Interviewer: We have a nanobody and its target, an ASCH domain-containing protein from Alphaproteobacteria, each numbered sequentially rather than by an antibody scheme.

Target: MRMGYTGWALPEEERARLLTLVPARYERLIAHHVTREYNVPEGHPLPAATAGDVVGVVDDGEGVQALIVEIDGTTDRPDGSTNHITWSLGPGRQPVESNSVIAGYGWRPVEPVTIRLEPRFFPL

Starting nanobody: QVQLQESGGGLVQAGGSLRLSCAASGSISGPNIMGWYRQAPGKEREFVATITSKGITEYADSVKGRFTISRDNAKNTVYLQMNSLKPEDTAVYYCAVRLRLPGPAPRFRSYWGQGTQVTVSS

How does it sit?

Designer: Every structure and binding effect here is inferred by computation, not observed. The nanobody lies across a helical stretch of the target, from V96 to Y105. Its CDR1 and CDR3 gather around target Y105, CDR2 covers target N99, S100, A103 and G104, and framework Y37 and F47 meet target E97. CDR3 also reaches a loop bearing target D60 and E62. This design is the template until a mutant beats it.

Interviewer: I33L in CDR1 with F108L in CDR3: keep or toss, binding-wise?

Designer: Toss; predicted binding worsens. Binder I33 packs against target S100, V101 and Y105, and binder F108 against target D60 and Y105. The mutant has no reliable pose. Both substitutions reshape the surface around that tyrosine, and their effects can't be separated here.

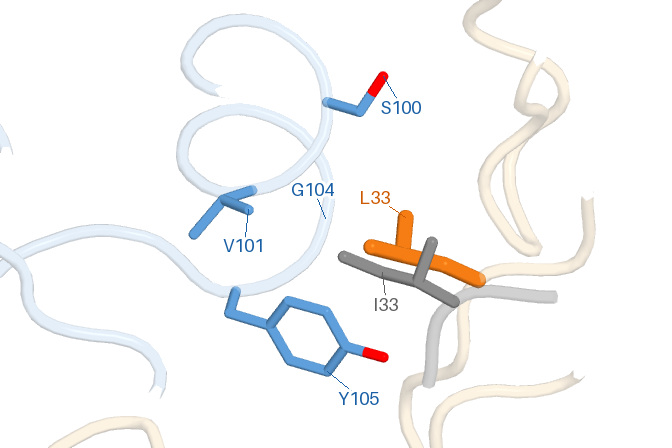
I33L, with the old side chain gray, the new one orange, and target S100, V101, G104 and Y105 blue. Throughout, dashed lines are the polar contacts of just the one model drawn; the text counts only contacts that most of the models share.

Interviewer: Does Y59L in CDR2 loosen the binder's hold?

Designer: Yes, the predicted hold is reduced. Binder Y59 only grazes target V96, so its contacts don't explain why the leucine mutant finds no dependable placement.

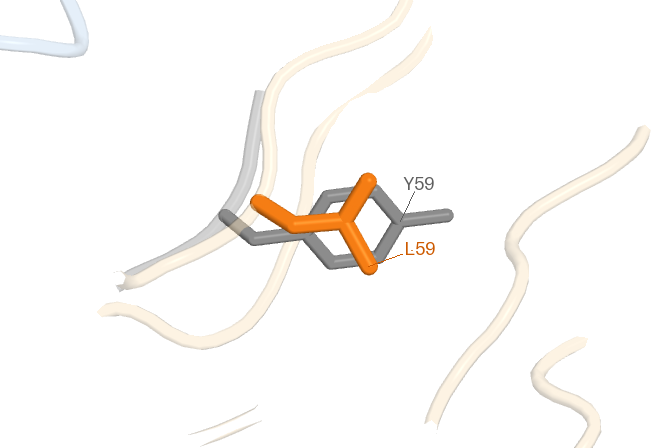
Y59L, with no target residue close enough to be drawn.

Interviewer: If P31I in CDR1 were built, would it beat the template?

Designer: Probably not; it is predicted to fall short. Binder P31 rests on target Y105, and with isoleucine the docking is uncertain. Proline's backbone constraint may help shape this template's loop.

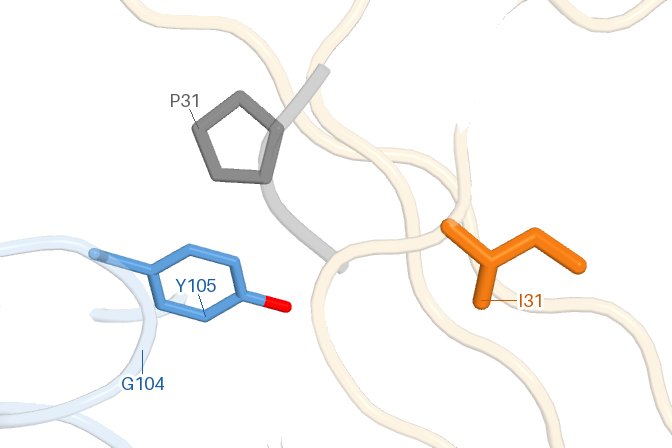
P31I laid onto the earlier design's pose, with target G104 and Y105.

Interviewer: Is R98L in CDR3 an upgrade?

Designer: No, it's a predicted downgrade. Binder R98 forms a salt bridge with target E62 and a backbone hydrogen bond to target Y105, though it also lies near the positive target R93. The mutant has no trustworthy pose. Losing the salt bridge presumably costs more than relieving the repulsion gains.

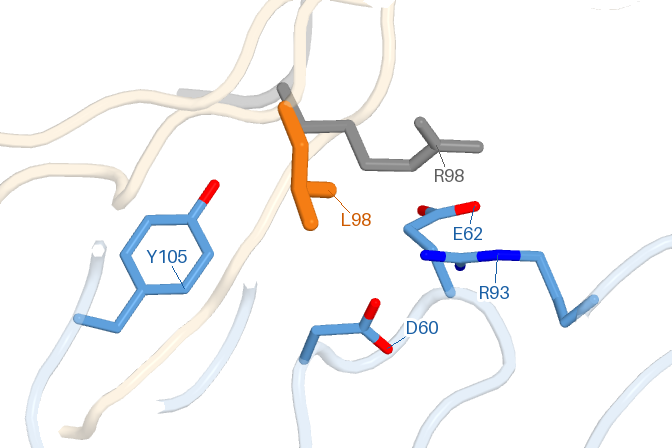
R98L with target D60, E62, R93 and Y105.

Interviewer: F108L alone: keep or toss?

Designer: Toss; computed binding worsens, and no clear pose emerges. Leucine is still hydrophobic, but may lack the flat ring needed to cover target D60 and Y105 as binder F108 does.

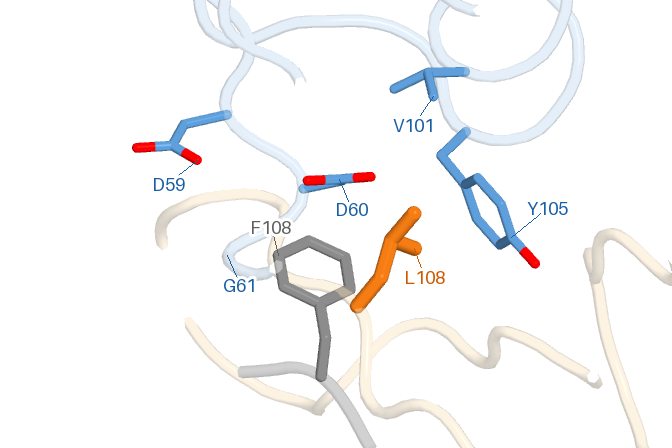
F108L with target D59, D60, G61, V101 and Y105.

Interviewer: Do T50N and T52K in CDR2 weaken the hold?

Designer: Yes, the modelled hold is weaker. Binder T50 hydrogen-bonds to target S100, while binder T52 nestles against target S100, A103 and G104. The mutant can't be placed confidently. Longer side chains may not fit so close to the helix, though either substitution could be responsible.

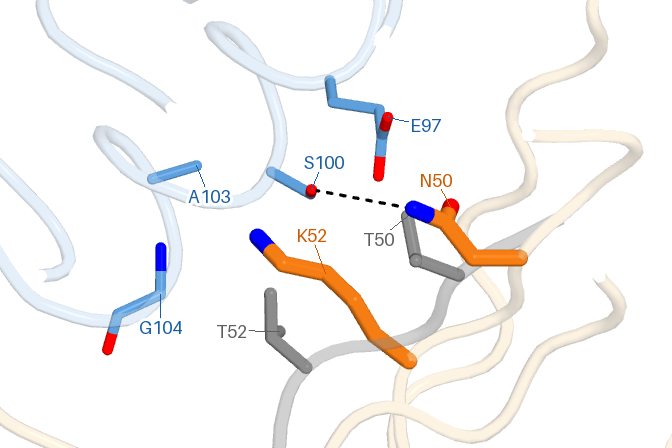
T50N and T52K with target E97, S100, A103 and G104.

Interviewer: Would I33Y with R100K in CDR3 beat the template?

Designer: Most likely, yes; it is predicted to bind better and becomes the template. Binder Y33 keeps isoleucine's contacts with target S100 and Y105, though not V101, and binder K100 lies against target Y105 as arginine did. Binder T50 gains packing on target S100, while binder R98 loses its backbone bond. The broad ring may suit this helix face, but the pair shares the credit.

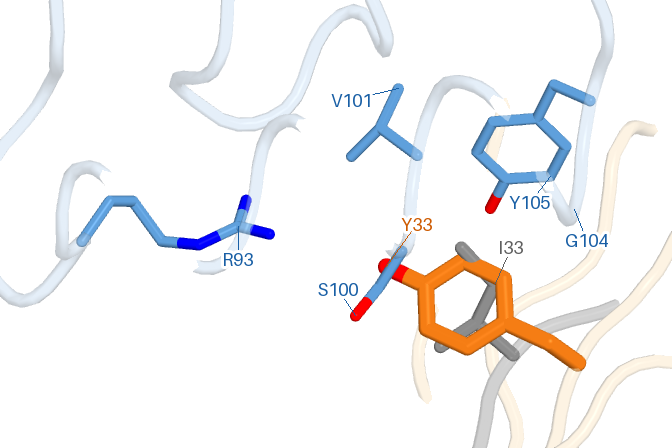
I33Y with target R93, S100, V101, G104 and Y105.

Interviewer: Is E58H in CDR2 an upgrade on that?

Designer: Yes, a predicted upgrade, so it carries forward. In this template binder E58 only packs against target N99. Histidine does likewise, and binder L99 gains a backbone hydrogen bond to target Y105. Shedding a negative charge may help, although the local contacts don't settle why.

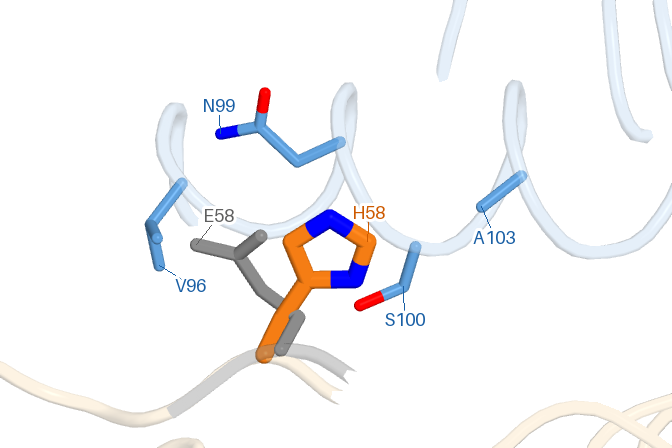
E58H with target V96, N99, S100 and A103.

Interviewer: L99I with F108W, both in CDR3: keep or toss?

Designer: Toss; predicted binding worsens greatly. Binder L99 supplies that backbone bond, and binder F108 now lies against target D59, D60 and Y105. The mutant has no convincing pose. Isoleucine's branching near the backbone could disturb the loop, or tryptophan could be too large.

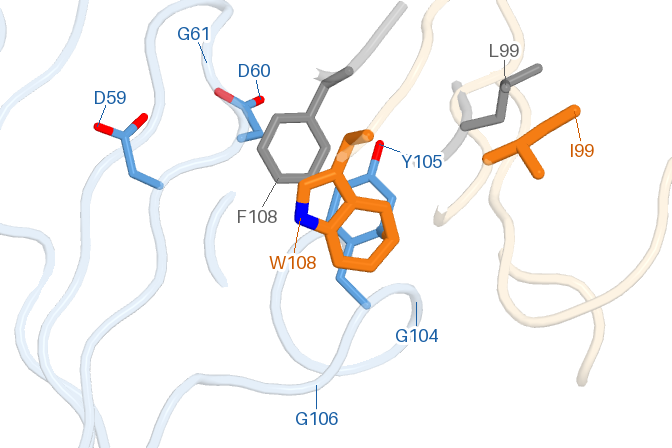
L99I and F108W with target D59, D60, G61, G104, Y105 and G106.

Interviewer: Does Y33W with R109S in CDR3 reduce the hold?

Designer: Yes, the predicted hold drops sharply, with no dependable pose. Binder Y33 covers target S100, G104 and Y105 here, whereas binder R109 merely brushes target E62. Crowding by tryptophan is plausible, but so is a cost from losing positive charge beside an acidic loop.

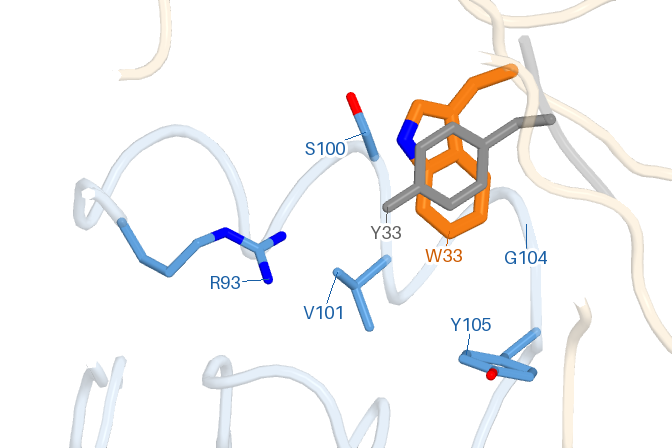
Y33W with target R93, S100, V101, G104 and Y105.

Interviewer: Would H58V with L99W outdo the template?

Designer: Most likely, yes; computed binding improves, and this is the new template. Binder V58 packs against target S100 as well as N99, which histidine already touched. Binder W99 keeps the backbone bond to target Y105, and binder F47 gains one to target Q94. Compact valine may sit more snugly on the helix, but neither substitution is tested alone.

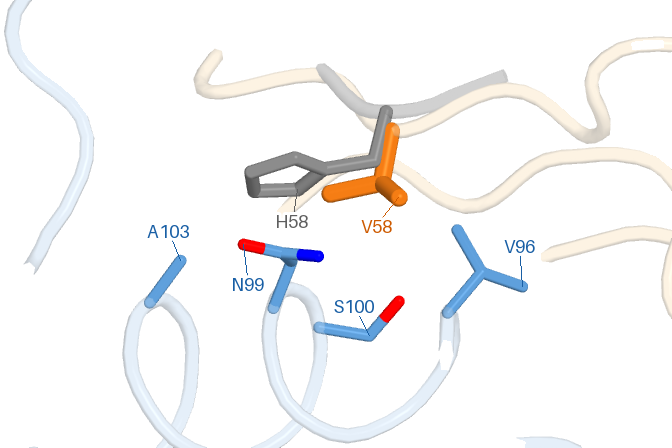
H58V with target V96, N99, S100 and A103.

Interviewer: Is T52R with V58T an upgrade?

Designer: No, it's a large predicted downgrade, and the placement becomes uncertain. Binder T52 sits against target A103 and G104, which probably leaves little room for arginine. Threonine at binder 58 keeps valine's shape but adds a hydroxyl where it meets target N99 and S100. Either could hurt.

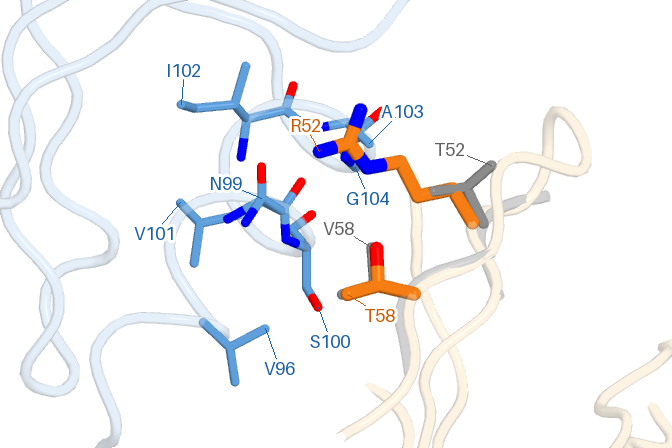
T52R and V58T laid onto the earlier design's pose, with target V96 and N99 through G104.

Interviewer: Y33L with R98A: keep or toss?

Designer: Toss; modelled binding is far worse, without a reliable pose. The mutant gives up both the ring lying on target S100, V101 and Y105 and the salt bridge to target E62. Either loss might be enough.

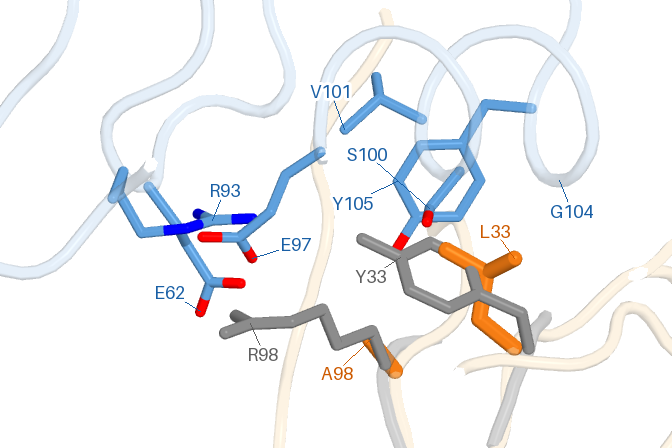
Y33L and R98A laid onto the earlier design's pose, with target E62, R93, E97, S100, V101, G104 and Y105.

Interviewer: Does the reversion Y33I loosen the hold?

Designer: Yes, the predicted hold is greatly reduced. Isoleucine still touches target S100 and Y105, trading V101 for G104. But binder F47 and W99 lose their backbone bonds, and binder T50 its packing on target S100. New packing by binder F47 on target Q94 and binder V58 on target V96 doesn't compensate. This isolates the tyrosine, which seems to seat the wider interface.

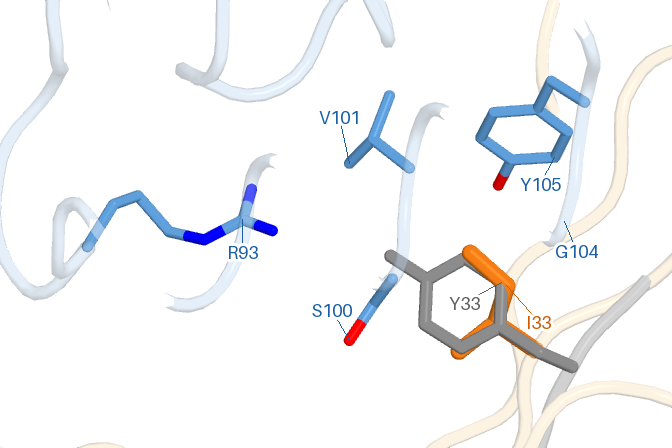
Y33I with target R93, S100, V101, G104 and Y105.

Interviewer: Would P31I with W99F beat the template?

Designer: Probably not; they're predicted to be about even, so the template stays. Binder I31 loses steady contact with target Y105, but binder N32 settles on target G104 and Y105, and binder Y33 adds G104. Binder F99 keeps its backbone bond, while binder F47 and S110 lose theirs. Neighbors may make up for the proline here, so its value seems to depend on context.

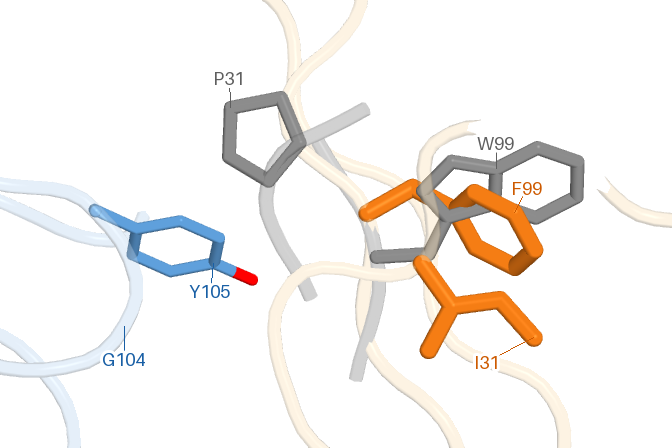
P31I and W99F with target G104 and Y105.

Interviewer: Is V58P with S110G in CDR3 an upgrade?

Designer: No, it's a steep predicted downgrade, with no clear docking. Proline could distort the backbone where binder V58 meets target N99 and S100. Binder S110 bonds to target E62 through both backbone and side chain, and glycine has no hydroxyl to offer. The blame can't be divided.

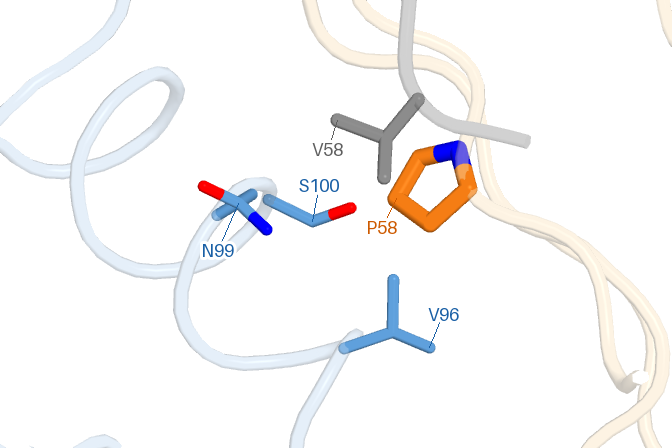
V58P with target V96, N99 and S100.

Interviewer: N32Y with Y33V in CDR1: keep or toss?

Designer: Toss; predicted binding worsens. Binder Y32 only skims target G104 and Y105, like the asparagine, and binder V33 keeps target S100 and Y105 but loses V101. Binder P31 and T50 lose packing, and binder F47 its backbone bond, although F47 and V58 gain packing as with Y33I. A ring next door apparently can't replace the one at 33.

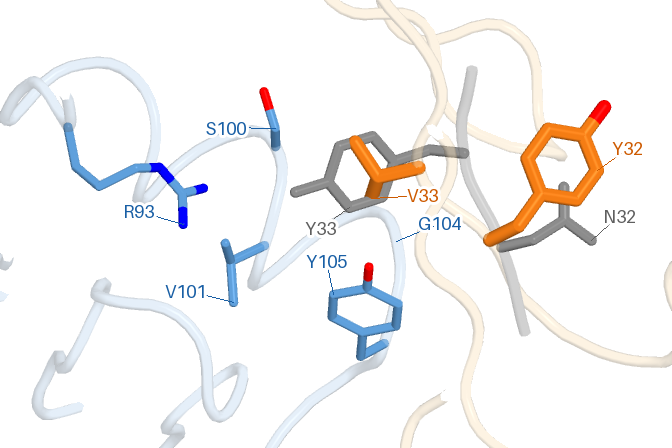
N32Y and Y33V with target R93, S100, V101, G104 and Y105.

Interviewer: Does Y33V with I56E in CDR2 weaken the hold?

Designer: Yes, the computed hold is much weaker. Binder V33 retains only target Y105, and binder E56 hardly reaches target A103, where isoleucine packed. Binder P31, F47, T50 and V58 shift as in the previous mutant, with F47 also forming a backbone bond to target G92. Glutamate is a poor partner for alanine's methyl group, which may compound the missing ring.

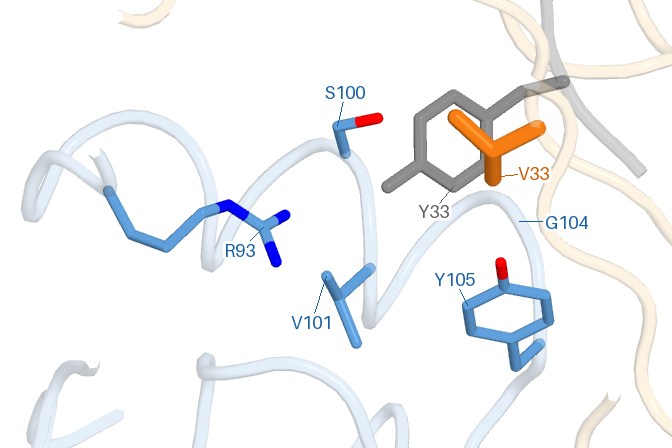
Y33V with target R93, S100, V101, G104 and Y105.

Interviewer: Which design comes out best overall?

Designer: The template carrying I33Y, E58V, L99W and R100K. It is predicted to bind far better than the start, with a confidently modelled interface.

Final nanobody: QVQLQESGGGLVQAGGSLRLSCAASGSISGPNYMGWYRQAPGKEREFVATITSKGITVYADSVKGRFTISRDNAKNTVYLQMNSLKPEDTAVYYCAVRWKLPGPAPRFRSYWGQGTQVTVSS

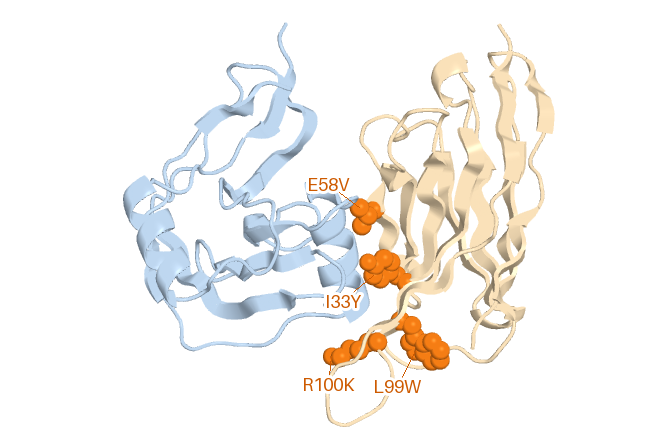
The whole final complex, with the target pale blue, the binder pale orange, and side chains that differ from the start as orange spheres.

Interviewer: What does this target want from a binder?

Designer: The predictions favor close coverage of its helix, above all by tyrosine at binder 33 against target S100, V101 and Y105. Binder P31, K100 and F108 also surround target Y105. Binder 99 bonds to it through the backbone, which leucine, phenylalanine and tryptophan all manage.

In CDR2 they favor small threonines at 50 and 52, hydrophobic isoleucine at 56 and compact valine at 58, though much of that evidence comes from paired substitutions. Target E62 suits a positive arginine at binder 98 and a hydrogen-bonding serine at 110. Framework Y37, F47 and D61 meet target E97, Q94 and Y38 respectively, but are never varied.

The predictions argue against aliphatic residues at binder 33, against leucine at 59, 98 or 108 and, more tentatively, against long side chains at 52, acid at 56 or 58, proline at 58, and tryptophan at 33 or 108.